# Substitutions in a minibinder against an Acetobacter orientalis UPF0033 domain-containing protein

Target, the UPF0033 domain-containing protein from Acetobacter orientalis: MMHDTPLLPDSTVPGIKVLDLIHEKCPMTFVRARLALDSLPSGGTLAVRLQGAEPLKNVKRSVLALGHLVLGEQPERDTIVILTVQKK

Starting minibinder: SRDRRIFASVSAKMGREFMEIAKLEDKKEIARKLNEVGKRRARELLRKLSPGQERLANFFVEAMKIMVPNKFPGFGYDIRLVGGEIIVRIFPLQ

This is the structural model for those sequences.
């Protein structure tokens, strides 16, 4: 019985990319998230760990403006949030 | 890809330069340096990217539009991609 849903998907699966950006600062949070999305096929999944409300807001706004789908925002701990995005 | 590496490299340079400028106190000097760096990095990006790479040029514009209000409150900006050129104008608010 699975009771722990992984917060981060398996990055070894094709079409799935995982980024830990909790130590990055603007604009590199946006830049690295954008580059990761570019590397994905349509329908692929990007999961990003982000530290704080501001990077979350900025990256989320950016991916939505590109037409991608936000699948979820999962609080992990403290101010860390996992933003999960599906590439259109 | 080559264009994505160029975009990341130029964006990182601009980010480091903007962070150094954020340590200054004189608004006129901050504005002068932000305009100089922003225009220089925009020219570098457009020179190095493949011709017609508007998508990454637009994301460079968006990166500046995220950085300026976050790191330089009290400054306005007019940053746009127009006709294959990047317009950069950053100024103190009154």
């Amino acid at each position: 019985m699975m009771h722990d849903t992984p917060l981060l998907p398996d990055s070894t699966v094709p079409g799935i990319k995982v980024l830990d950006l909790i130590h990055e600062k603007c604009p590199m949070t946006f830049v690295r998230a954008r580059l990761a999305l570019d590397s994905l096929p349509s329908g692929g999944t990007l999961a990003v760990r982000l530290q704080g409300a501001e990077p979350l807001k900025n990256v989320k706004r950016s991916v939505l403006a590109l037409g991608h789908l936000v699948l979820g925002e999962q609080p992990e701990r403290d101010t860390i949030v996992i933003l999960t995005v599906q590439k259109k | 890809s080559r264009d994505r590496r160029i975009f990341a490299s130029v964006s990182a340079k601009m980010g480091r330069e903007f962070m150094e400028i954020a340590k200054l106190e004189d608004k006129k000097e901050i504005a002068r340096k932000l305009n100089e760096v922003g225009k220089r990095r925009a020219r570098e990006l457009l020179r190095k990217l493949s011709p017609g790479q508007e998508r990454l040029a637009n994301f460079f514009v968006e990166a500046m539009k995220i950085m300026v209000p976050n790191k330089f409150p009290g400054f306005g900006y007019d940053i746009r991609l127009v006709g294959g050129e990047i317009i950069v104008r950053i100024f103190p608010l009154q």

All structures were predicted, and each substitution's effect was inferred from the computed interface, not measured.

1. Phe7Leu was expected to enhance affinity greatly and became the baseline. The starting binder could not be placed reliably on the target, so there were no old contacts to compare. Leu7, in the binder's first helix, settled against target Val31 and Leu35, an aliphatic patch that probably accommodated leucine more easily than a rigid ring.

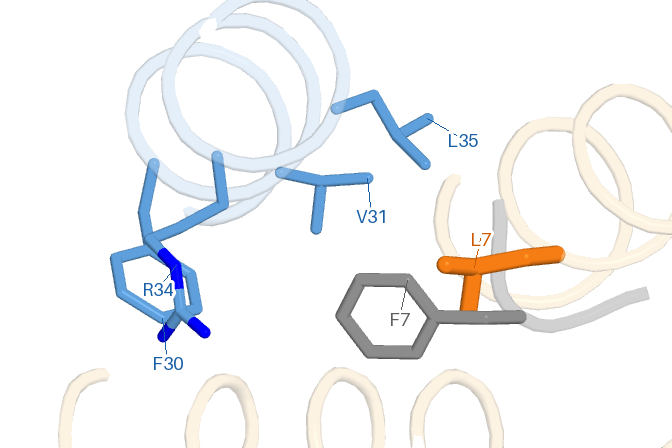
Phe7Leu, with the old side chain in gray, the new one in orange, and target Phe30, Val31, Arg34 and Leu35 in blue. These views use one predicted model apiece and draw its polar contacts as dashes; only those that persist from model to model count as bonds in the text.

2. Phe59Ile improved the modelled interface and was carried forward. In the binder's third helix, phenylalanine had lain against target Arg34, Leu35 and Asp38; isoleucine kept Arg34 and exchanged the others for Val31. A compact, branched side chain seemed to fit this part of the target helix better.

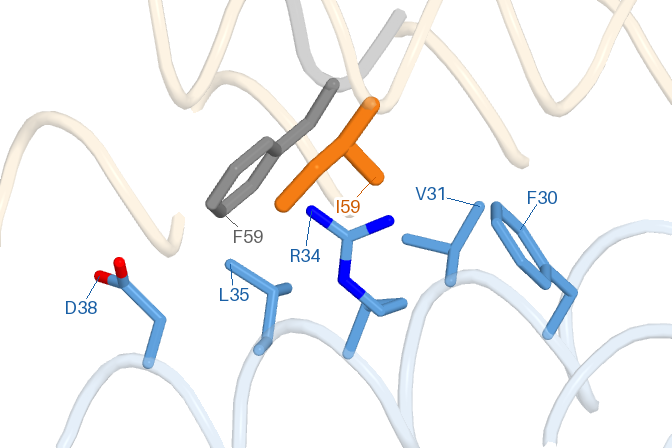
Phe59Ile with target Phe30, Val31, Arg34, Leu35 and Asp38.

3. With Ile59Asp, the modelled interface deteriorated sharply, and Ile59 stayed. Aspartate formed a salt bridge with target Arg34 but lost Val31, while binder Arg55 came close to that same arginine. The new ion pair apparently could not repay the lost hydrophobic packing and the nearby repulsion.

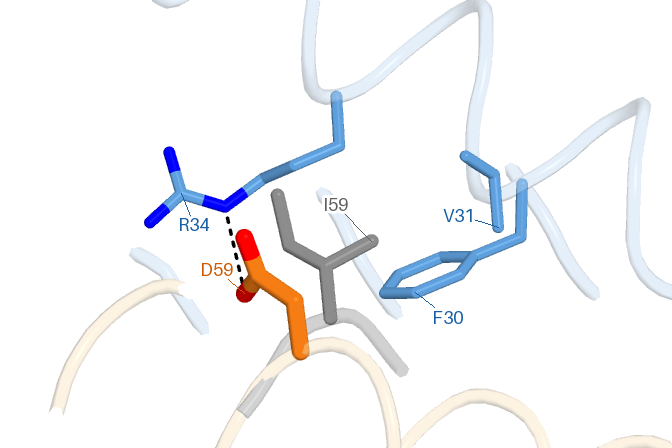
Ile59Asp with target Phe30, Val31 and Arg34.

4. Ala63Met left predicted affinity about the same and was not kept. Alanine, in the third helix, had rested on target Pro27 and Phe30, and methionine reached Val31 as well. Binder Ile59 lost its own contact with Val31 and binder Arg4 picked up target Ser39, so gains and losses may have cancelled.

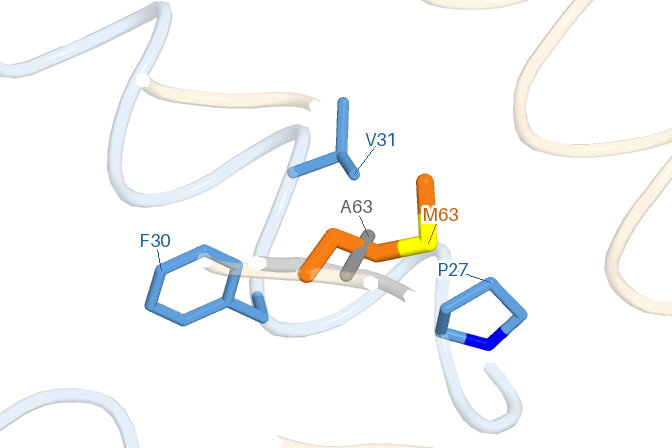
Ala63Met with target Pro27, Phe30 and Val31.

5. Leu7Pro made no appreciable difference to predicted affinity, and the baseline retained leucine. Proline gave up target Val31 and Leu35, found no consistent partner, and would ordinarily strain a helix. The contacts did not explain this tolerance, which suggested that step 1 owed more to removing phenylalanine than to adding leucine.

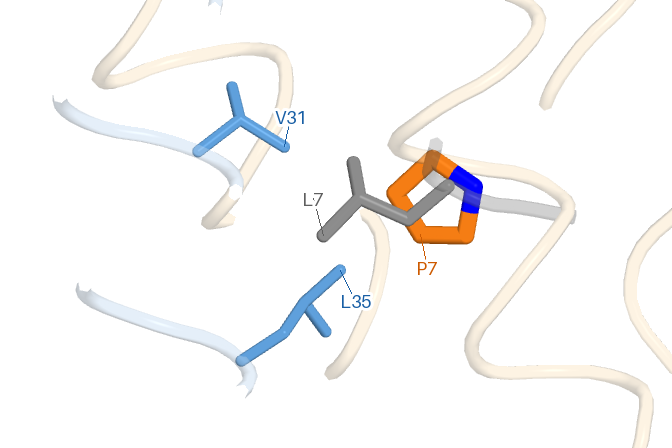
Leu7Pro with target Val31 and Leu35.

6. Leu7Phe, which restored the starting residue, was expected to reduce affinity and was set aside. The ring touched target Val31 and Leu35 as leucine had, but binder Ile59 lost its hold on Val31. Since leucine and proline both fared better, aromatic bulk was the likely problem.

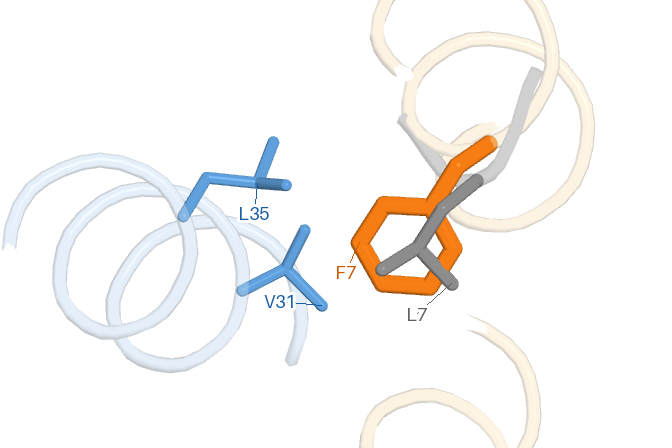
Leu7Phe with target Val31 and Leu35.

7. Ala63Phe caused a large deterioration in the modelled interface, so alanine remained. Like methionine, the ring added target Val31 to Pro27 and Phe30, with binder Ile59 losing Val31 and binder Arg4 gaining target Ser39. This time binder Met67 also left target Cys26. A rigid ring probably wedged the surfaces apart where flexible methionine could adapt.

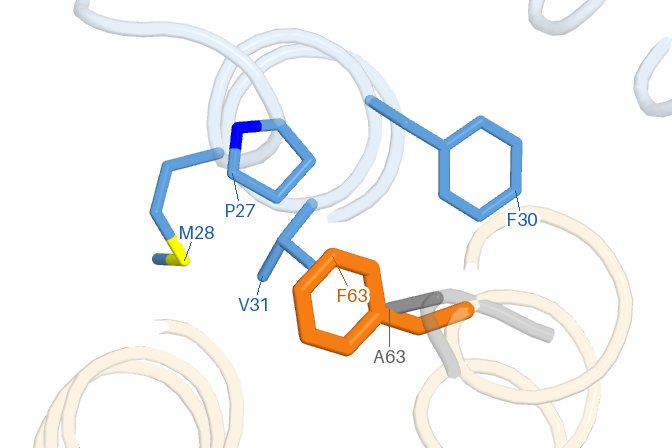
Ala63Phe with target Pro27, Met28, Phe30 and Val31.

8. After Ser11Val, predicted affinity was essentially unchanged, and the baseline stood. Serine, in the first helix, had touched target Val31, and valine added Met28. However, binder Ala12 lost Met28 and binder Met67 lost target Cys26, so packing appeared to be redistributed with no net benefit.

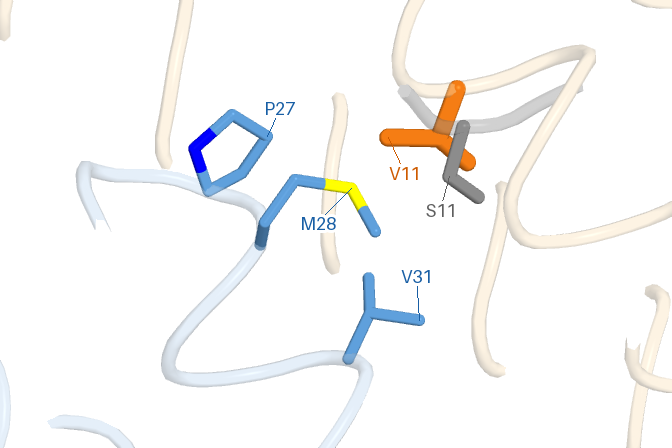
Ser11Val with target Pro27, Met28 and Val31.

9. Glu62Tyr was expected to reduce affinity and was dropped. From the third helix, glutamate had both leaned on target Phe30 and formed a salt bridge with Arg34. Tyrosine preserved only the Phe30 contact, making the loss of negative charge beside the arginine the likeliest cause.

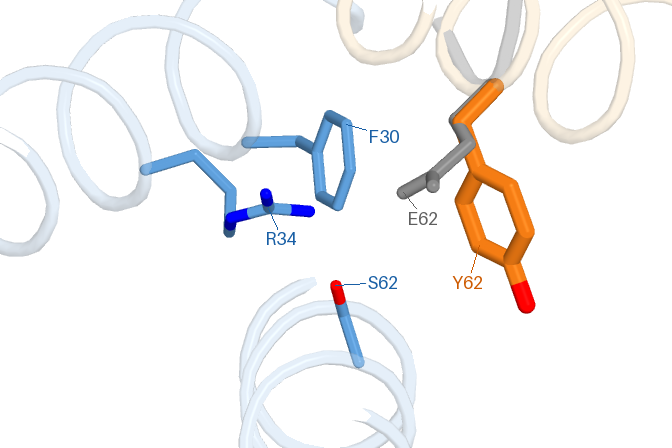
Glu62Tyr with target Phe30, Arg34 and Ser62.

10. With Pro69Glu, the modelled interface improved, and the substitution joined Leu7 and Ile59 in the baseline. Proline had made no lasting contact, whereas glutamate formed a salt bridge with target Arg61, and binder Lys71 came to rest on target Cys26. Removing proline may also have regularized the third helix, an effect this step could not separate from the charge pairing.

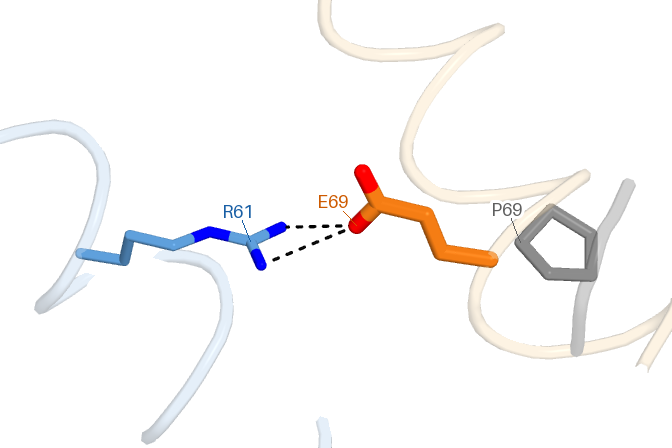
Pro69Glu with target Arg61.

11. Met67Leu was neutral for predicted affinity and was not adopted. Both side chains reached from the third helix to Cys26 and Pro27 in a target loop. Either medium-sized hydrophobic residue seemed adequate, with no evident need for methionine's sulfur.

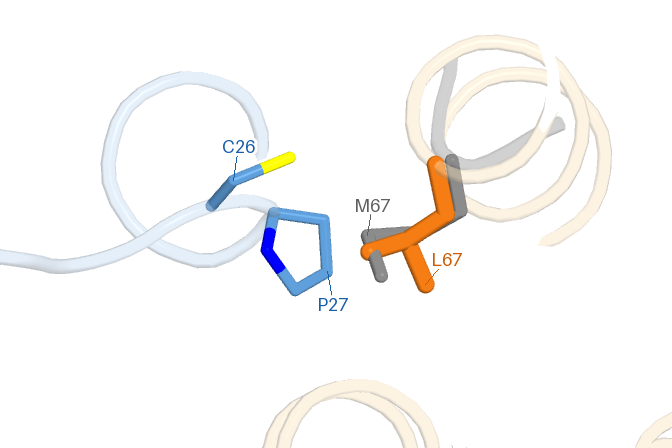
Met67Leu with target Cys26 and Pro27.

12. Ala12Phe left the modelled interface about as good as before, and alanine stayed. This first-helix position contacted target Met28 with either residue. There was apparently room for a ring, but the extra surface found no new partner.

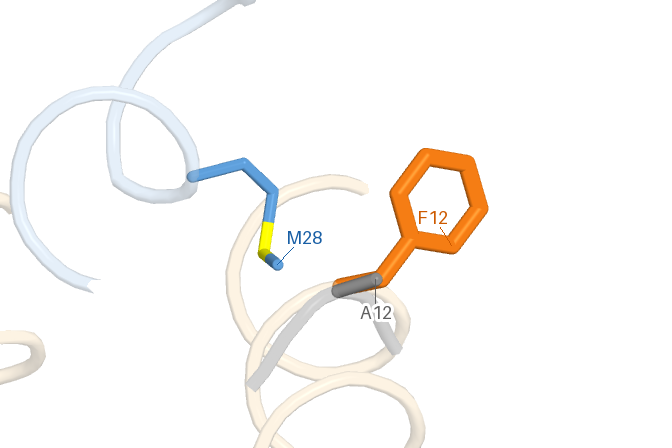
Ala12Phe with target Met28.

13. Leu56Ile was not expected to alter affinity, so the baseline kept leucine. Both isomers only grazed target Leu35 from the third helix, consistent with a peripheral position. Binder Arg4 lost its hydrogen bond to the Leu35 backbone at no apparent cost.

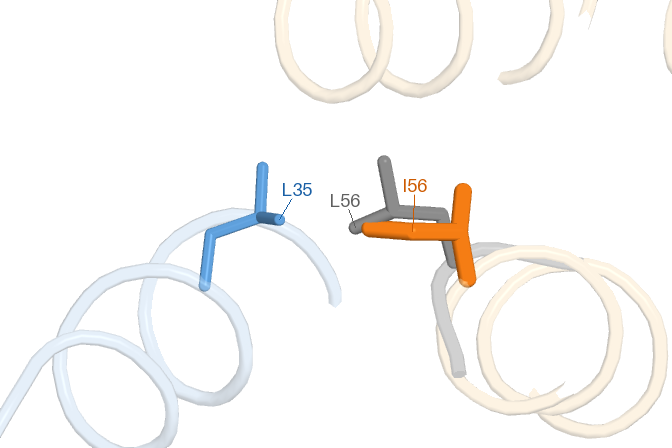
Leu56Ile with target Leu35.

14. Ser11Tyr was expected to reduce affinity severely and was discarded. In this baseline, serine only brushed target Pro27, Met28 and Val31, whereas tyrosine pressed against them, and binder Ala63, Ala12 and Ile59 lost their respective contacts with those residues. Binder Arg55 also approached the like-charged target Lys87. Given that valine had been tolerated, tyrosine was probably too large for the space.

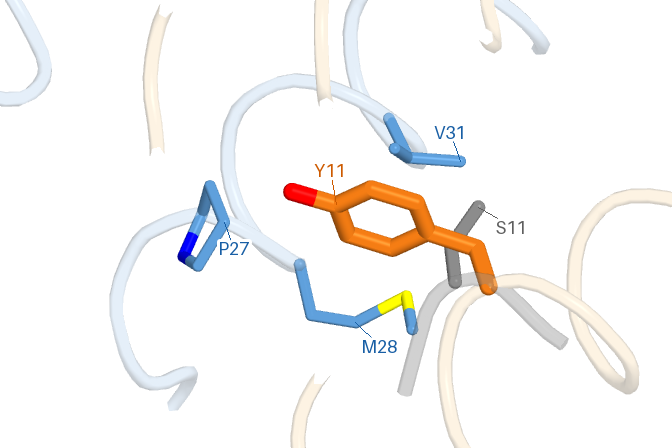
Ser11Tyr with target Pro27, Met28 and Val31.

15. Gly15Asp made the modelled interface deteriorate greatly, and glycine was retained. Glycine, in the first helix, had lain just within reach of target Pro27. Aspartate packed against that proline, as did binder Ile66, but binder Ala63 lost target Pro27 and Phe30, and binder Met67 lost target Cys26. Added bulk, a poorly solvated charge, or both may have disturbed the close approach.

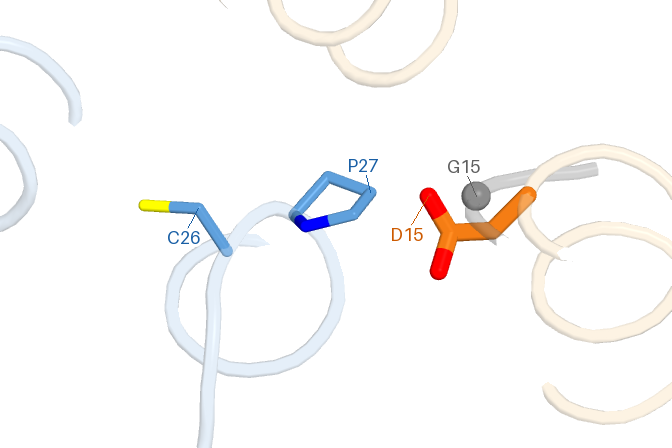
Gly15Asp with target Cys26 and Pro27.

16. Ala8Lys brought no clear change in predicted affinity and was not taken forward. Alanine, in the first helix, had scarcely reached target Met28 and Arg32. Lysine lay along target Met28 and Leu35 but put its positive charge near Arg32, and binder Ala63 lost target Phe30. Those costs may have offset the added packing.

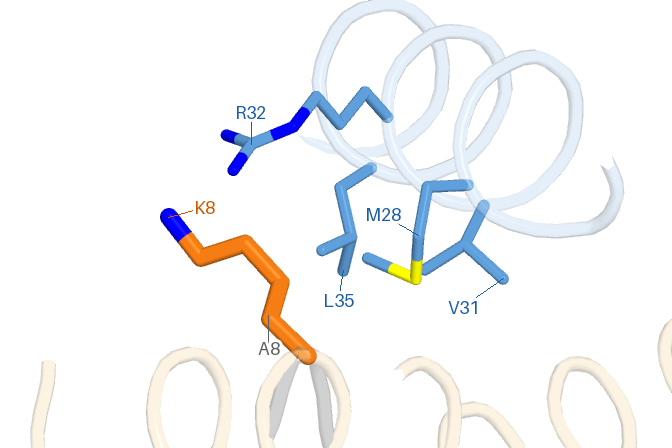
Ala8Lys with target Met28, Val31, Arg32 and Leu35.

17. With Arg4Phe, the modelled interface was neither better nor worse, and arginine remained. In the first helix, phenylalanine preserved the packing against target Leu35 but could not donate arginine's hydrogen bond to its backbone. Binder Asn70 meanwhile gained a hydrogen bond to target Glu54. As in step 13, the backbone bond looked dispensable.

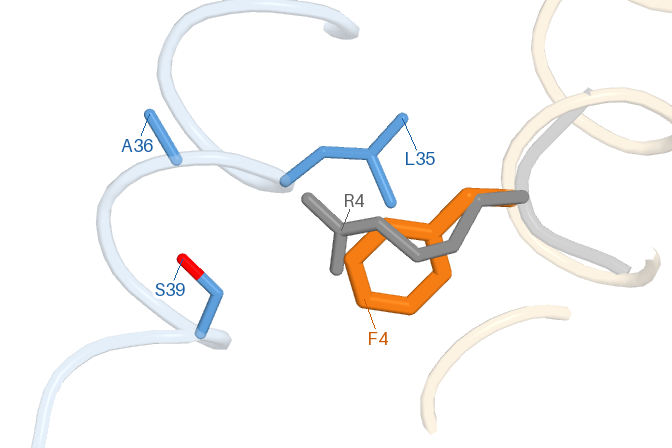
Arg4Phe with target Leu35, Ala36 and Ser39.

18. Ile66Leu held predicted affinity roughly level and did not enter the baseline. Either isomer covered target Phe30 and Asn58 from the third helix, although with leucine binder Lys71 slipped off target Cys26. The position of the side-chain branch seemed to matter little.

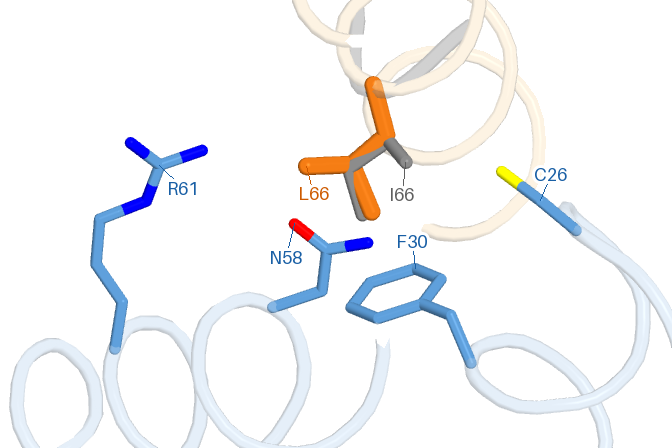
Ile66Leu with target Cys26, Phe30, Asn58 and Arg61.

19. Ala8Tyr was expected to leave affinity much as it was, and alanine was kept. Tyrosine turned glancing contacts with target Met28 and Arg32 into fuller packing. Binder Ser11 also settled on Met28, and binder Asn70 hydrogen-bonded to target Glu54. The contacts did not reveal why these additions brought no benefit.

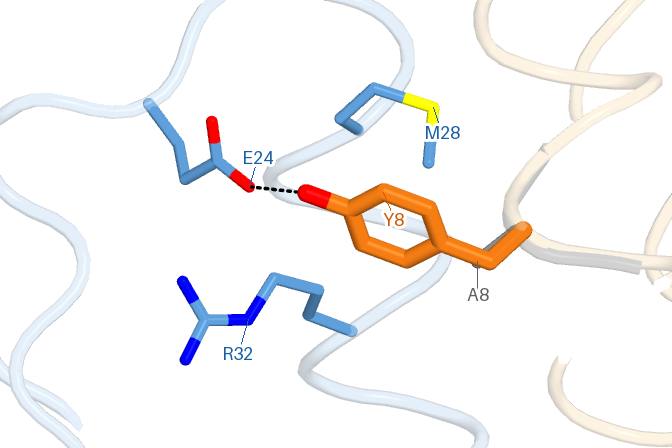
Ala8Tyr with target Glu24, Met28 and Arg32.

The best design in the series carried Phe7Leu + Phe59Ile + Pro69Glu. Its interface was modelled with confidence, and its predicted affinity was far higher than that of the start.

Final minibinder: SRDRRILASVSAKMGREFMEIAKLEDKKEIARKLNEVGKRRARELLRKLSPGQERLANIFVEAMKIMVENKFPGFGYDIRLVGGEIIVRIFPLQ

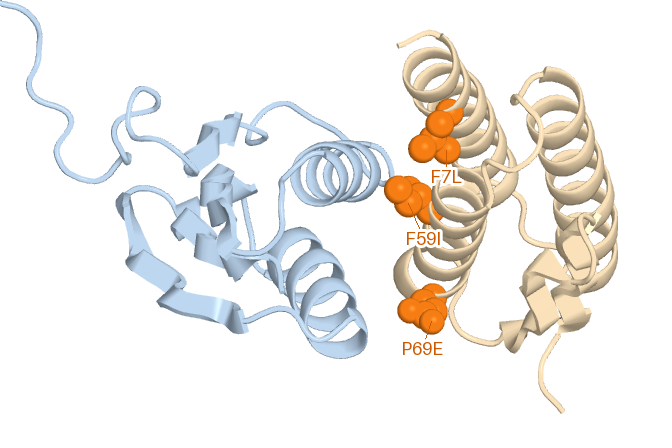
The whole final complex, with the target in pale blue, the binder in pale orange, and the side chains that differ from the start as orange spheres.

The predictions favored a binder that covered the target's hydrophobic stretch from Cys26 to Leu35 with small or medium nonpolar side chains. From the binder's first helix, Leu7 met target Val31 and Leu35, and Ala12 met target Met28. From the third, Ile59 met target Val31 and Arg34, while binder Ala63, Ile66 and Met67 together covered target Cys26, Pro27, Phe30 and Asn58.

Around that core, the models favored acidic side chains near the target's arginines. Binder Glu69 paired with target Arg61, and binder Glu62 was preferred to tyrosine near target Arg34, although that salt bridge was absent from the final model. Binder Asn70 hydrogen-bonded to target Asn58 and binder Lys71 paired with target Glu54, but neither position was varied.

The predictions disfavored phenylalanine at binder positions 7, 59 and 63, tyrosine at 11, and aspartate at 15 or 59, even where it formed a salt bridge. Rings were tolerated at binder positions 4, 8 and 12 but offered no predicted gain. Overall, the models favored side chains that fitted alongside their neighbours over those that simply touched more of the target.